# Side-chain changes in a nanobody directed at 4-carboxymuconolactone decarboxylase

The target is a bacterial 4-carboxymuconolactone decarboxylase.

Target sequence: MSEERYRRGMEVRRAVLGDAHVDRAQERTTPFTEDFQSFITRYAWGEIWTRDGLDRRTRSCITLTALVALGHLEELRMHVRAAVRNGLTPEEIKEVLLQCAVYCGVPAANSAFAVAQEVLAEIEEEA

Starting nanobody, numbered sequentially along the chain: QVQLVETGGGLVQTGGSLRLSCKASGRTLWINGMGWFRQAPGKERDFVAKIRWGDGETTYADSVKGRFTISRDNASNMVYLLMNNLKPEDTAVYYCAADRKLPRSGTDPESFDYWGQGTQVTVSS

Computed backbone of the complex, before any changes:
Amino acid sequence: MSEERYRRGMEVRRAVLGDAHVDRAQERTTPFTEDFQSFITRYAWGEIWTRDGLDRRTRSCITLTALVALGHLEELRMHVRAAVRNGLTPEEIKEVLLQCAVYCGVPAANSAFAVAQEVLAEIEEEA
Amino acid sequence: QVQLVETGGGLVQTGGSLRLSCKASGRTLWINGMGWFRQAPGKERDFVAKIRWGDGETTYADSVKGRFTISRDNASNMVYLLMNNLKPEDTAVYYCAADRKLPRSGTDPESFDYWGQGTQVTVSS
């Protein structure tokens, strides 16, 4: 039940964020943060990201938008990379950020474009 | 720099089937779509089919609709064209093409940035 949700959550988390990222997150988990990490794995990845009402591509667009709106730039870096893993092209990521310029404002979108550009360059260099 | 390599062409009888493959390699991060064109001797290069890389949306020329199926495998950077119920008028050199821009409804060759060398498909009566 709860253990199964954790297992499913971890599978999705690795698929979306990549094994290396998840391994580093697990290595950094302490007794203080353990319950929070378990909550994220069960509720975000095991409960929400597993629902078939929206596909992973769509969920990435929504996630990118929320992170831009709230100014969570470190998480934005992670989710730009995740968006590529989920099948978004750089052009599609650009379309999301252009949408954000209208509804989140130009300064937020400007910061988001800078972050996305850096991440996409990193991905291209790794290829 | 993106390289596109077609395989699967050949000689087939009317009513037969062929599957063309196109492998994209090199700096492929920025590809937004891939497709197929064909050129018969003395004719212009005609659109056959395209598939959007991100979501898999497909577009077909009227002359092949219902007979040809375009599909993709993102993990291997492959695009396929399954050609069923082939007719002599399908005889042509088939070219794989890729674009970098979203979202173009255009099916003109000018909308595509990269091209393969082509593979011959010959449909005999």

All structures and binding effects described here are predicted by computation, and none has been measured.

## 1. Positions 29, 55 and 102

With the binder changes L to I at position 29, D to K at position 55 and L to I at position 102, predicted binding is weaker than in the starting design, which remains the baseline. The changes lie in the binding loops CDR1, CDR2 and CDR3, respectively. Neither design can be placed reliably on the target, so contacts cannot explain the result.

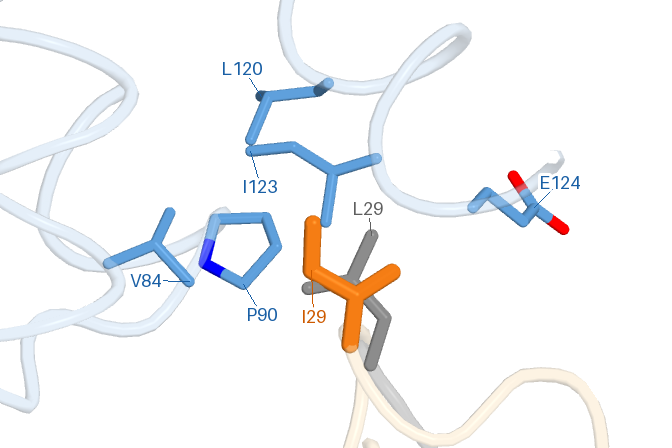
L to I at position 29 with target V84, P90, L120, I123 and E124, showing the old side chain in gray, the new in orange and target residues in blue. The close-ups each come from a single predicted structure, whose polar contacts are dashed; the text goes by what most predictions agree on, which may be fewer bonds.

## 2. Position 32

The change N to T at position 32 is compared with the baseline, and its predicted binding is judged worse. A CDR1 amide gives way to a branched side chain bearing a hydroxyl. Both poses are uncertain, leaving the cause open.

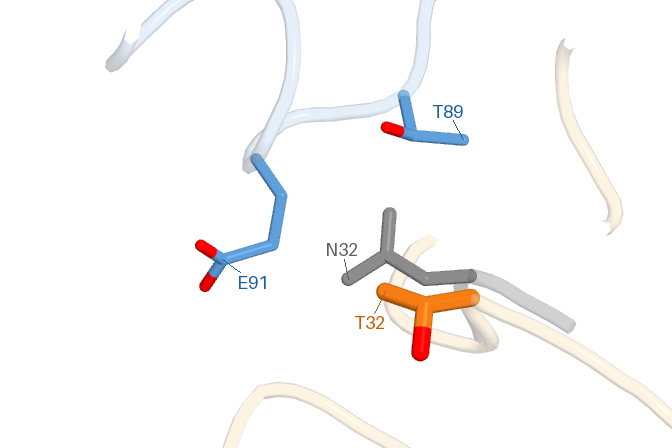
N to T at position 32, with target T89 and E91.

## 3. Positions 30, 53 and 110

The mutant with W to F at position 30, W to R at position 53 and E to D at position 110 is dropped, being predicted to bind worse. It gives up tryptophans in CDR1 and CDR2 and shortens a CDR3 acid, with no dependable pose to show which matters.

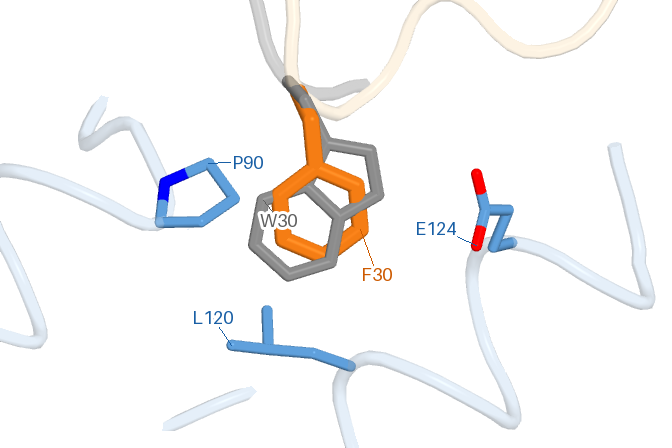
W to F at position 30, with target P90, L120 and E124.

## 4. Positions 27, 54 and 102

With R to N at position 27, G to Q at position 54 and L to R at position 102, modelled binding is weaker than in the baseline. A positive charge moves from CDR1 to CDR3, and CDR2 loses a flexible glycine. The interface stays unresolved.

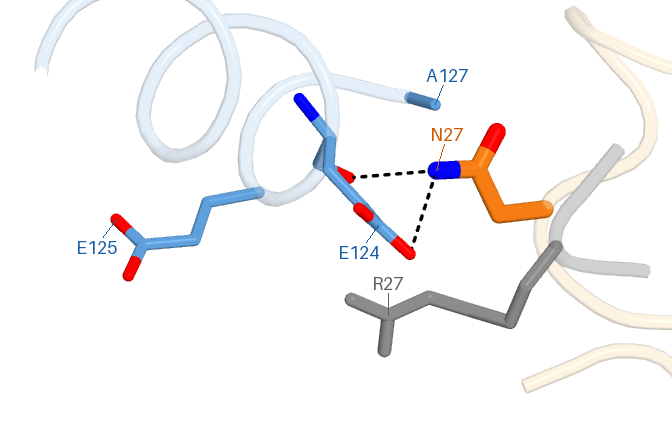
R to N at position 27, with target E124, E125 and A127.

## 5. Positions 54, 100 and 102

This mutant combines G to K at position 54, R to D at position 100 and L to A at position 102. Its computed binding is judged worse. CDR2 gains a charge, while CDR3 has a charge reversed and a hydrophobic side chain trimmed, again without interpretable contacts.

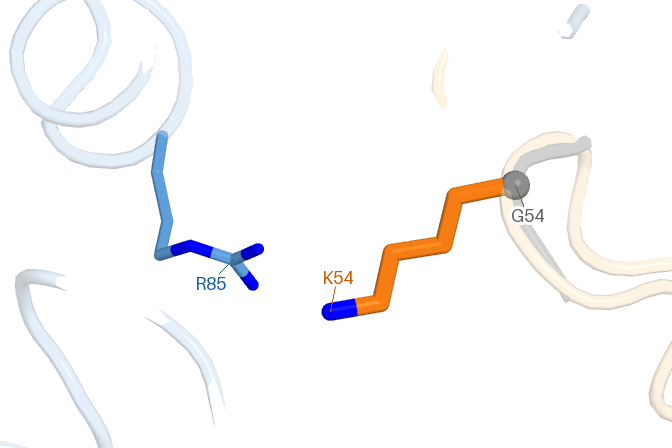
G to K at position 54, with target R85 and the old binder laid onto the new pose.

## 6. Position 30

Made alone, W to F at position 30 is discarded, as it is expected to bind worse. Phenylalanine is still aromatic, so the larger ring system or hydrogen-bond donor of tryptophan may matter, although neither pose is certain enough to confirm this.

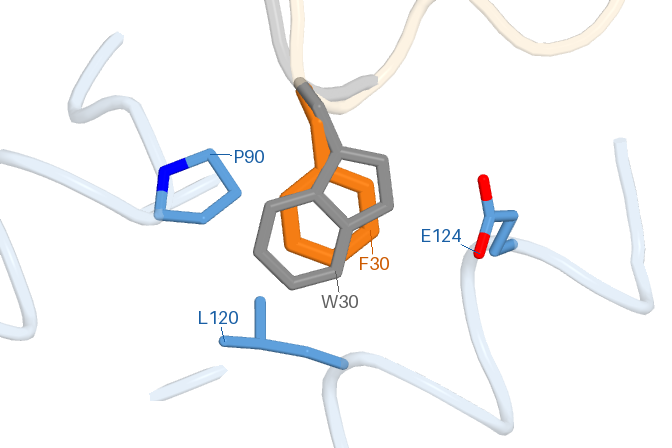
W to F at position 30, beside target P90, L120 and E124.

## 7. Positions 29, 102 and 112

With L to F at position 29, L to F at position 102 and F to Y at position 112, predicted binding is far stronger, and this mutant becomes the baseline.

A well-defined pose now appears. In CDR1, binder F29 rests against target P90, L120, I123 and E124, a largely nonpolar patch suited to a broad aromatic ring. In CDR3, binder F102 lies along target E91, E92 and E95 and makes a backbone hydrogen bond to E91. Even charged glutamates offer methylene groups against which a ring can pack. Binder Y112 has no persistent target contact, so the phenylalanines are the likelier contributors, but no change is tested separately.

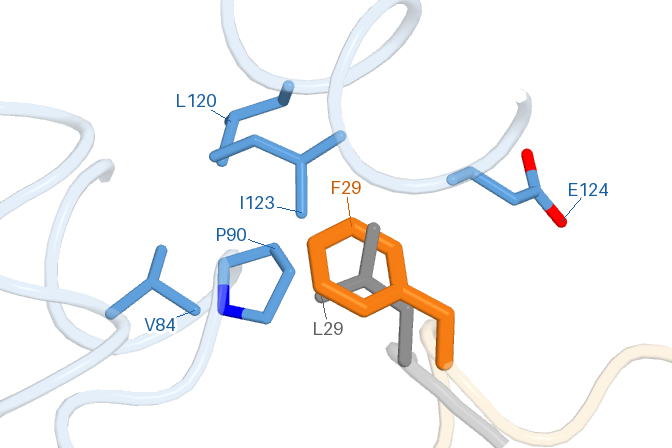
L to F at position 29, with target V84, P90, L120, I123 and E124.

## 8. Position 31

The change I to L at position 31 is assessed against the new baseline, and its predicted binding is far worse. Either CDR1 side chain only grazes target T89, but binder K101 loses its packing against target E91. Moving the side-chain branch may therefore act indirectly, by altering how the loops sit.

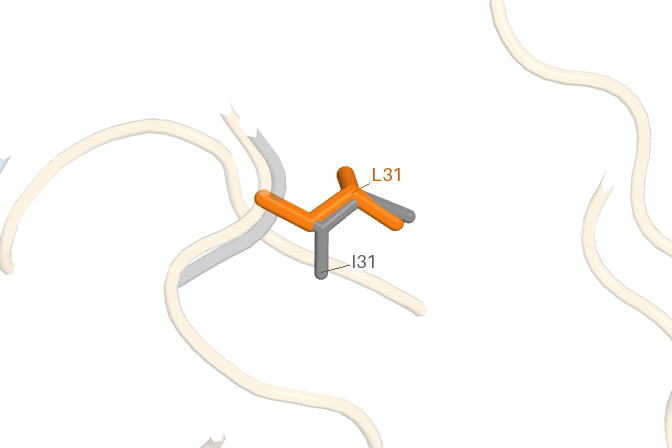
I to L at position 31, with no target residue near enough to draw.

## 9. Position 105

The mutant with S to D at position 105 is dropped, with far worse computed binding. The CDR3 serine has no lasting contact with the target, yet the pose becomes uncertain with aspartate. Added negative charge may be unwelcome at this glutamate-rich site, but no direct contact accounts for the loss.

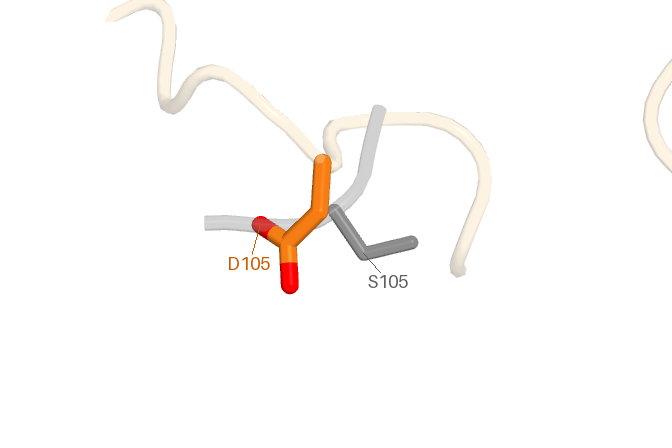
S to D at position 105, laid onto the baseline pose, with no target residue near enough to draw.

## 10. Positions 27, 29 and 32

With R to I at position 27, F to V at position 29 and N to D at position 32, modelled binding is far weaker than in the baseline, and no reliable pose remains.

In the baseline, binder R27 forms a salt bridge with target E124, and binder F29 covers the nonpolar patch. Binder N32 hydrogen-bonds to target T89 and lies against target E91. Isoleucine cannot form the bridge, valine covers less surface, and aspartate would put an acid beside an acid. Any of these could contribute.

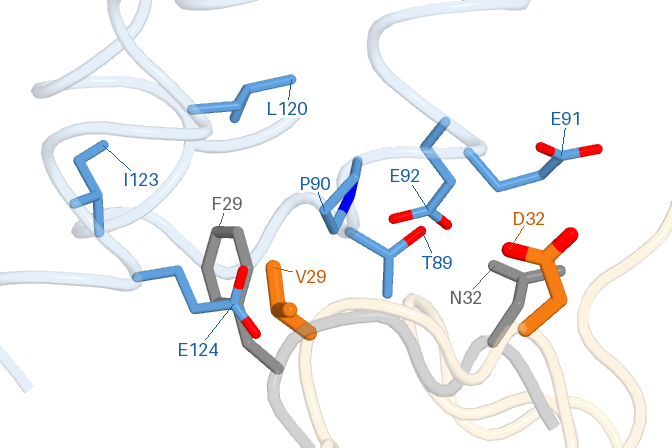
F to V at position 29 and N to D at position 32, laid onto the baseline pose, with target T89, P90, E91, E92, L120, I123 and E124.

## 11. Position 53

The change W to L at position 53 is judged better in predicted binding and enters the baseline. The CDR2 tryptophan packs against target T89, whereas leucine only brushes it. Binder K101 also comes close to the like-charged target K94. Neither difference explains a gain, though a smaller side chain might let neighbouring loops settle more easily.

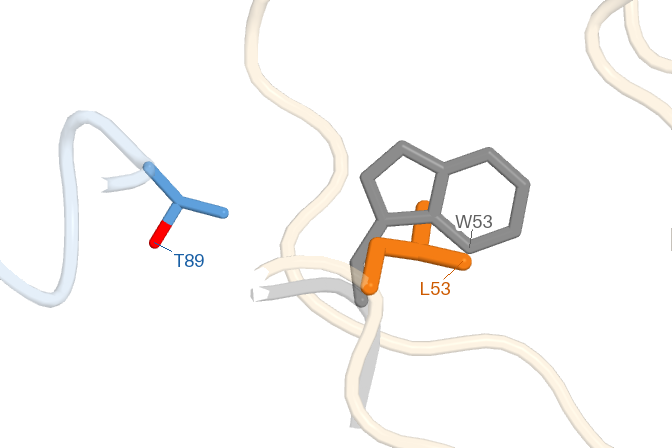
W to L at position 53, with target T89.

## 12. Positions 31, 103 and 105

The mutant with I to L at position 31, P to R at position 103 and S to D at position 105 is kept as the baseline, being predicted to bind better. Binder residue 31 still just reaches target T89, and CDR3 residues 103 and 105 make no sustained target contact before or after.

The changes at 31 and 105 are each strongly unfavorable alone on the earlier baseline, so their effects appear to depend on context. Binder R103 might offset the charge of D105, or removing proline might relax CDR3. However, the background now also includes L53, so the credit cannot be assigned to arginine.

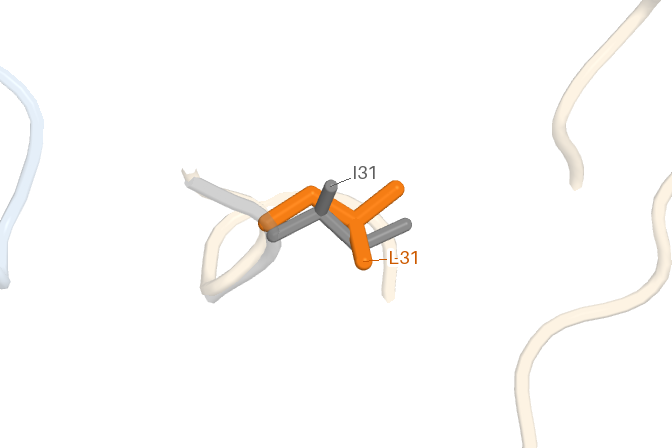
I to L at position 31, with no target residue within drawing distance.

## 13. Position 31

With L to G at position 31, computed binding is far weaker than in the baseline. The leucine has only a glancing contact with target T89, yet the pose becomes unreliable without it. Glycine removes the side chain and frees the backbone, which suggests that this position supports the shape of CDR1.

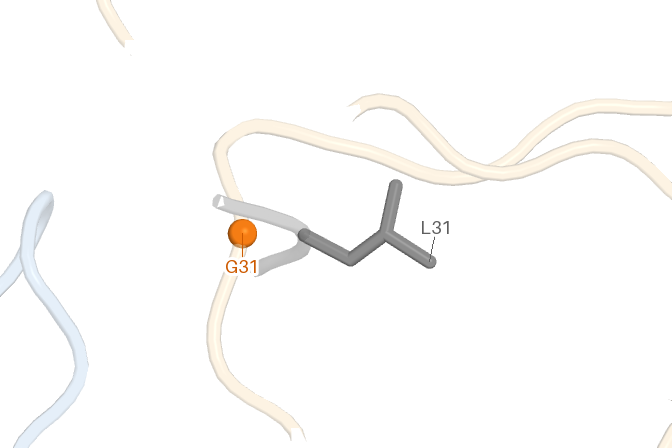
L to G at position 31, with no target residue close enough to show.

## 14. Positions 29, 31 and 100

This mutant carries F to Y at position 29, L to E at position 31 and R to K at position 100. Its predicted binding is judged far worse, and its placement is uncertain.

In the baseline, binder F29 contacts target V84, P90, L120, I123 and E124, while binder L31 and R100 lightly touch target T89 and E91, respectively. A tyrosine hydroxyl may be costly to bury in the nonpolar patch, and glutamate may unsettle CDR1, but the effects cannot be separated.

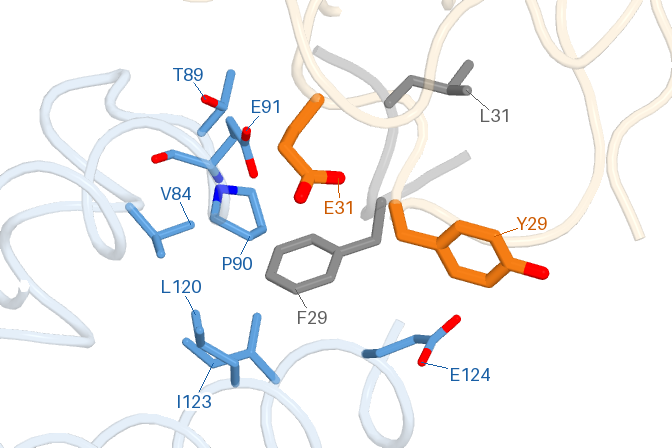
F to Y at position 29 and L to E at position 31, laid onto the baseline pose, with target V84, T89, P90, E91, L120, I123 and E124.

## 15. Positions 32, 100 and 102

The mutant with N to D at position 32, R to K at position 100 and F to M at position 102 is rejected, with far worse expected binding and no trustworthy pose. Aspartate could be repelled by target E91, against which binder N32 rests. Flexible methionine may also be a poor substitute for the flat ring lying along target E91, E92 and E95. Neither explanation is tested alone.

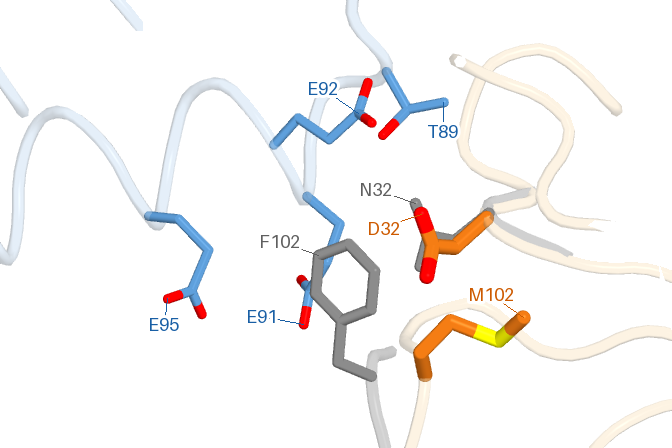
F to M at position 102 and N to D at position 32, laid onto the baseline pose, with target T89, E91, E92 and E95.

## 16. Positions 32, 100 and 101

With N to G at position 32, R to E at position 100 and K to N at position 101, predicted binding is far weaker than in the baseline.

Binder G32 lacks the hydrogen bond to target T89 and only skims target E91, as binder residue 100 does before and after. Binder N101 hydrogen-bonds to target K94, replacing a like-charge approach, and binder R52 gains a salt bridge with target E91. However, the lysine's packing against target E91 disappears, as does that of binder F102 along target E91, E92 and E95. The new polar contacts apparently cannot make up for these losses.

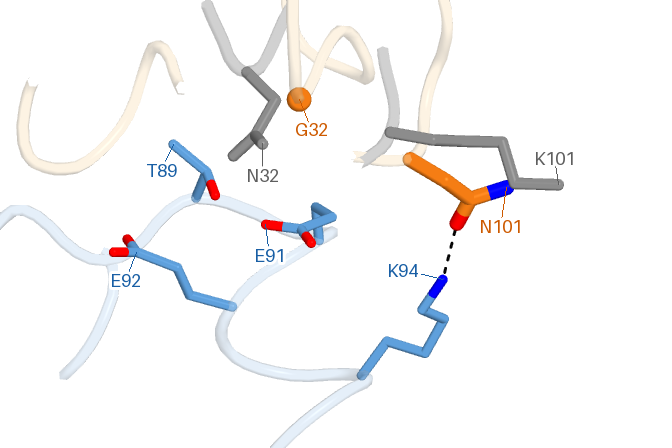
K to N at position 101 and N to G at position 32, with target T89, E91, E92 and K94.

## The resulting design and the target's preferences

Mutant 12 is the best design overall, with far better predicted binding than the start. It carries F29, F102 and Y112 from mutant 7, L53 from mutant 11, and its own L31, R103 and D105.

Final sequence: QVQLVETGGGLVQTGGSLRLSCKASGRTFWLNGMGWFRQAPGKERDFVAKIRLGDGETTYADSVKGRFTISRDNASNMVYLLMNNLKPEDTAVYYCAADRKFRRDGTDPESYDYWGQGTQVTVSS

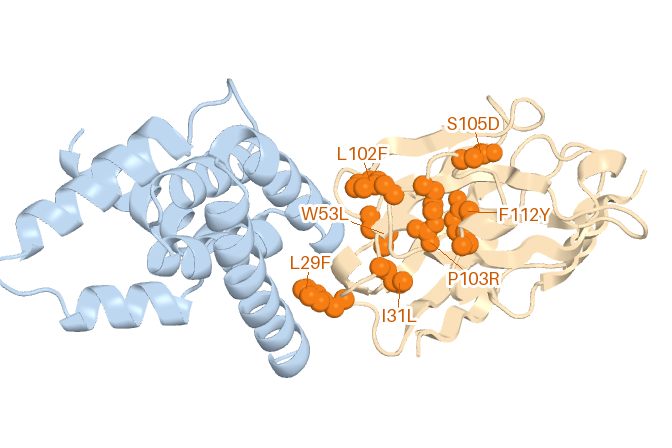
The final complex, with the target in pale blue, the binder in pale orange and side chains that differ from the start as orange spheres.

The predictions favor phenylalanine at binder position 29, on the nonpolar patch around target P90, L120 and I123, and at position 102, along target E91, E92 and E95. They also favor keeping binder W30, which packs against target P90, L120 and E124 and hydrogen-bonds to E124, and the neutral amide of binder N32, which bonds to target T89.

Around this core, binder R27 and R52 form modelled salt bridges with target E124 and E92, respectively, and binder G54 makes a backbone hydrogen bond to target R57. Charge matching remains imperfect, with binder D55 near target E92 and binder K101 near target K94.

At the margins, the predictions prefer leucine to tryptophan at binder position 53, and a branched hydrophobic residue at 31, with the choice depending on context. They disfavor glycine at 31, aspartate at 105 as tried alone, and combinations that replace either phenylalanine or put aspartate or glycine at 32.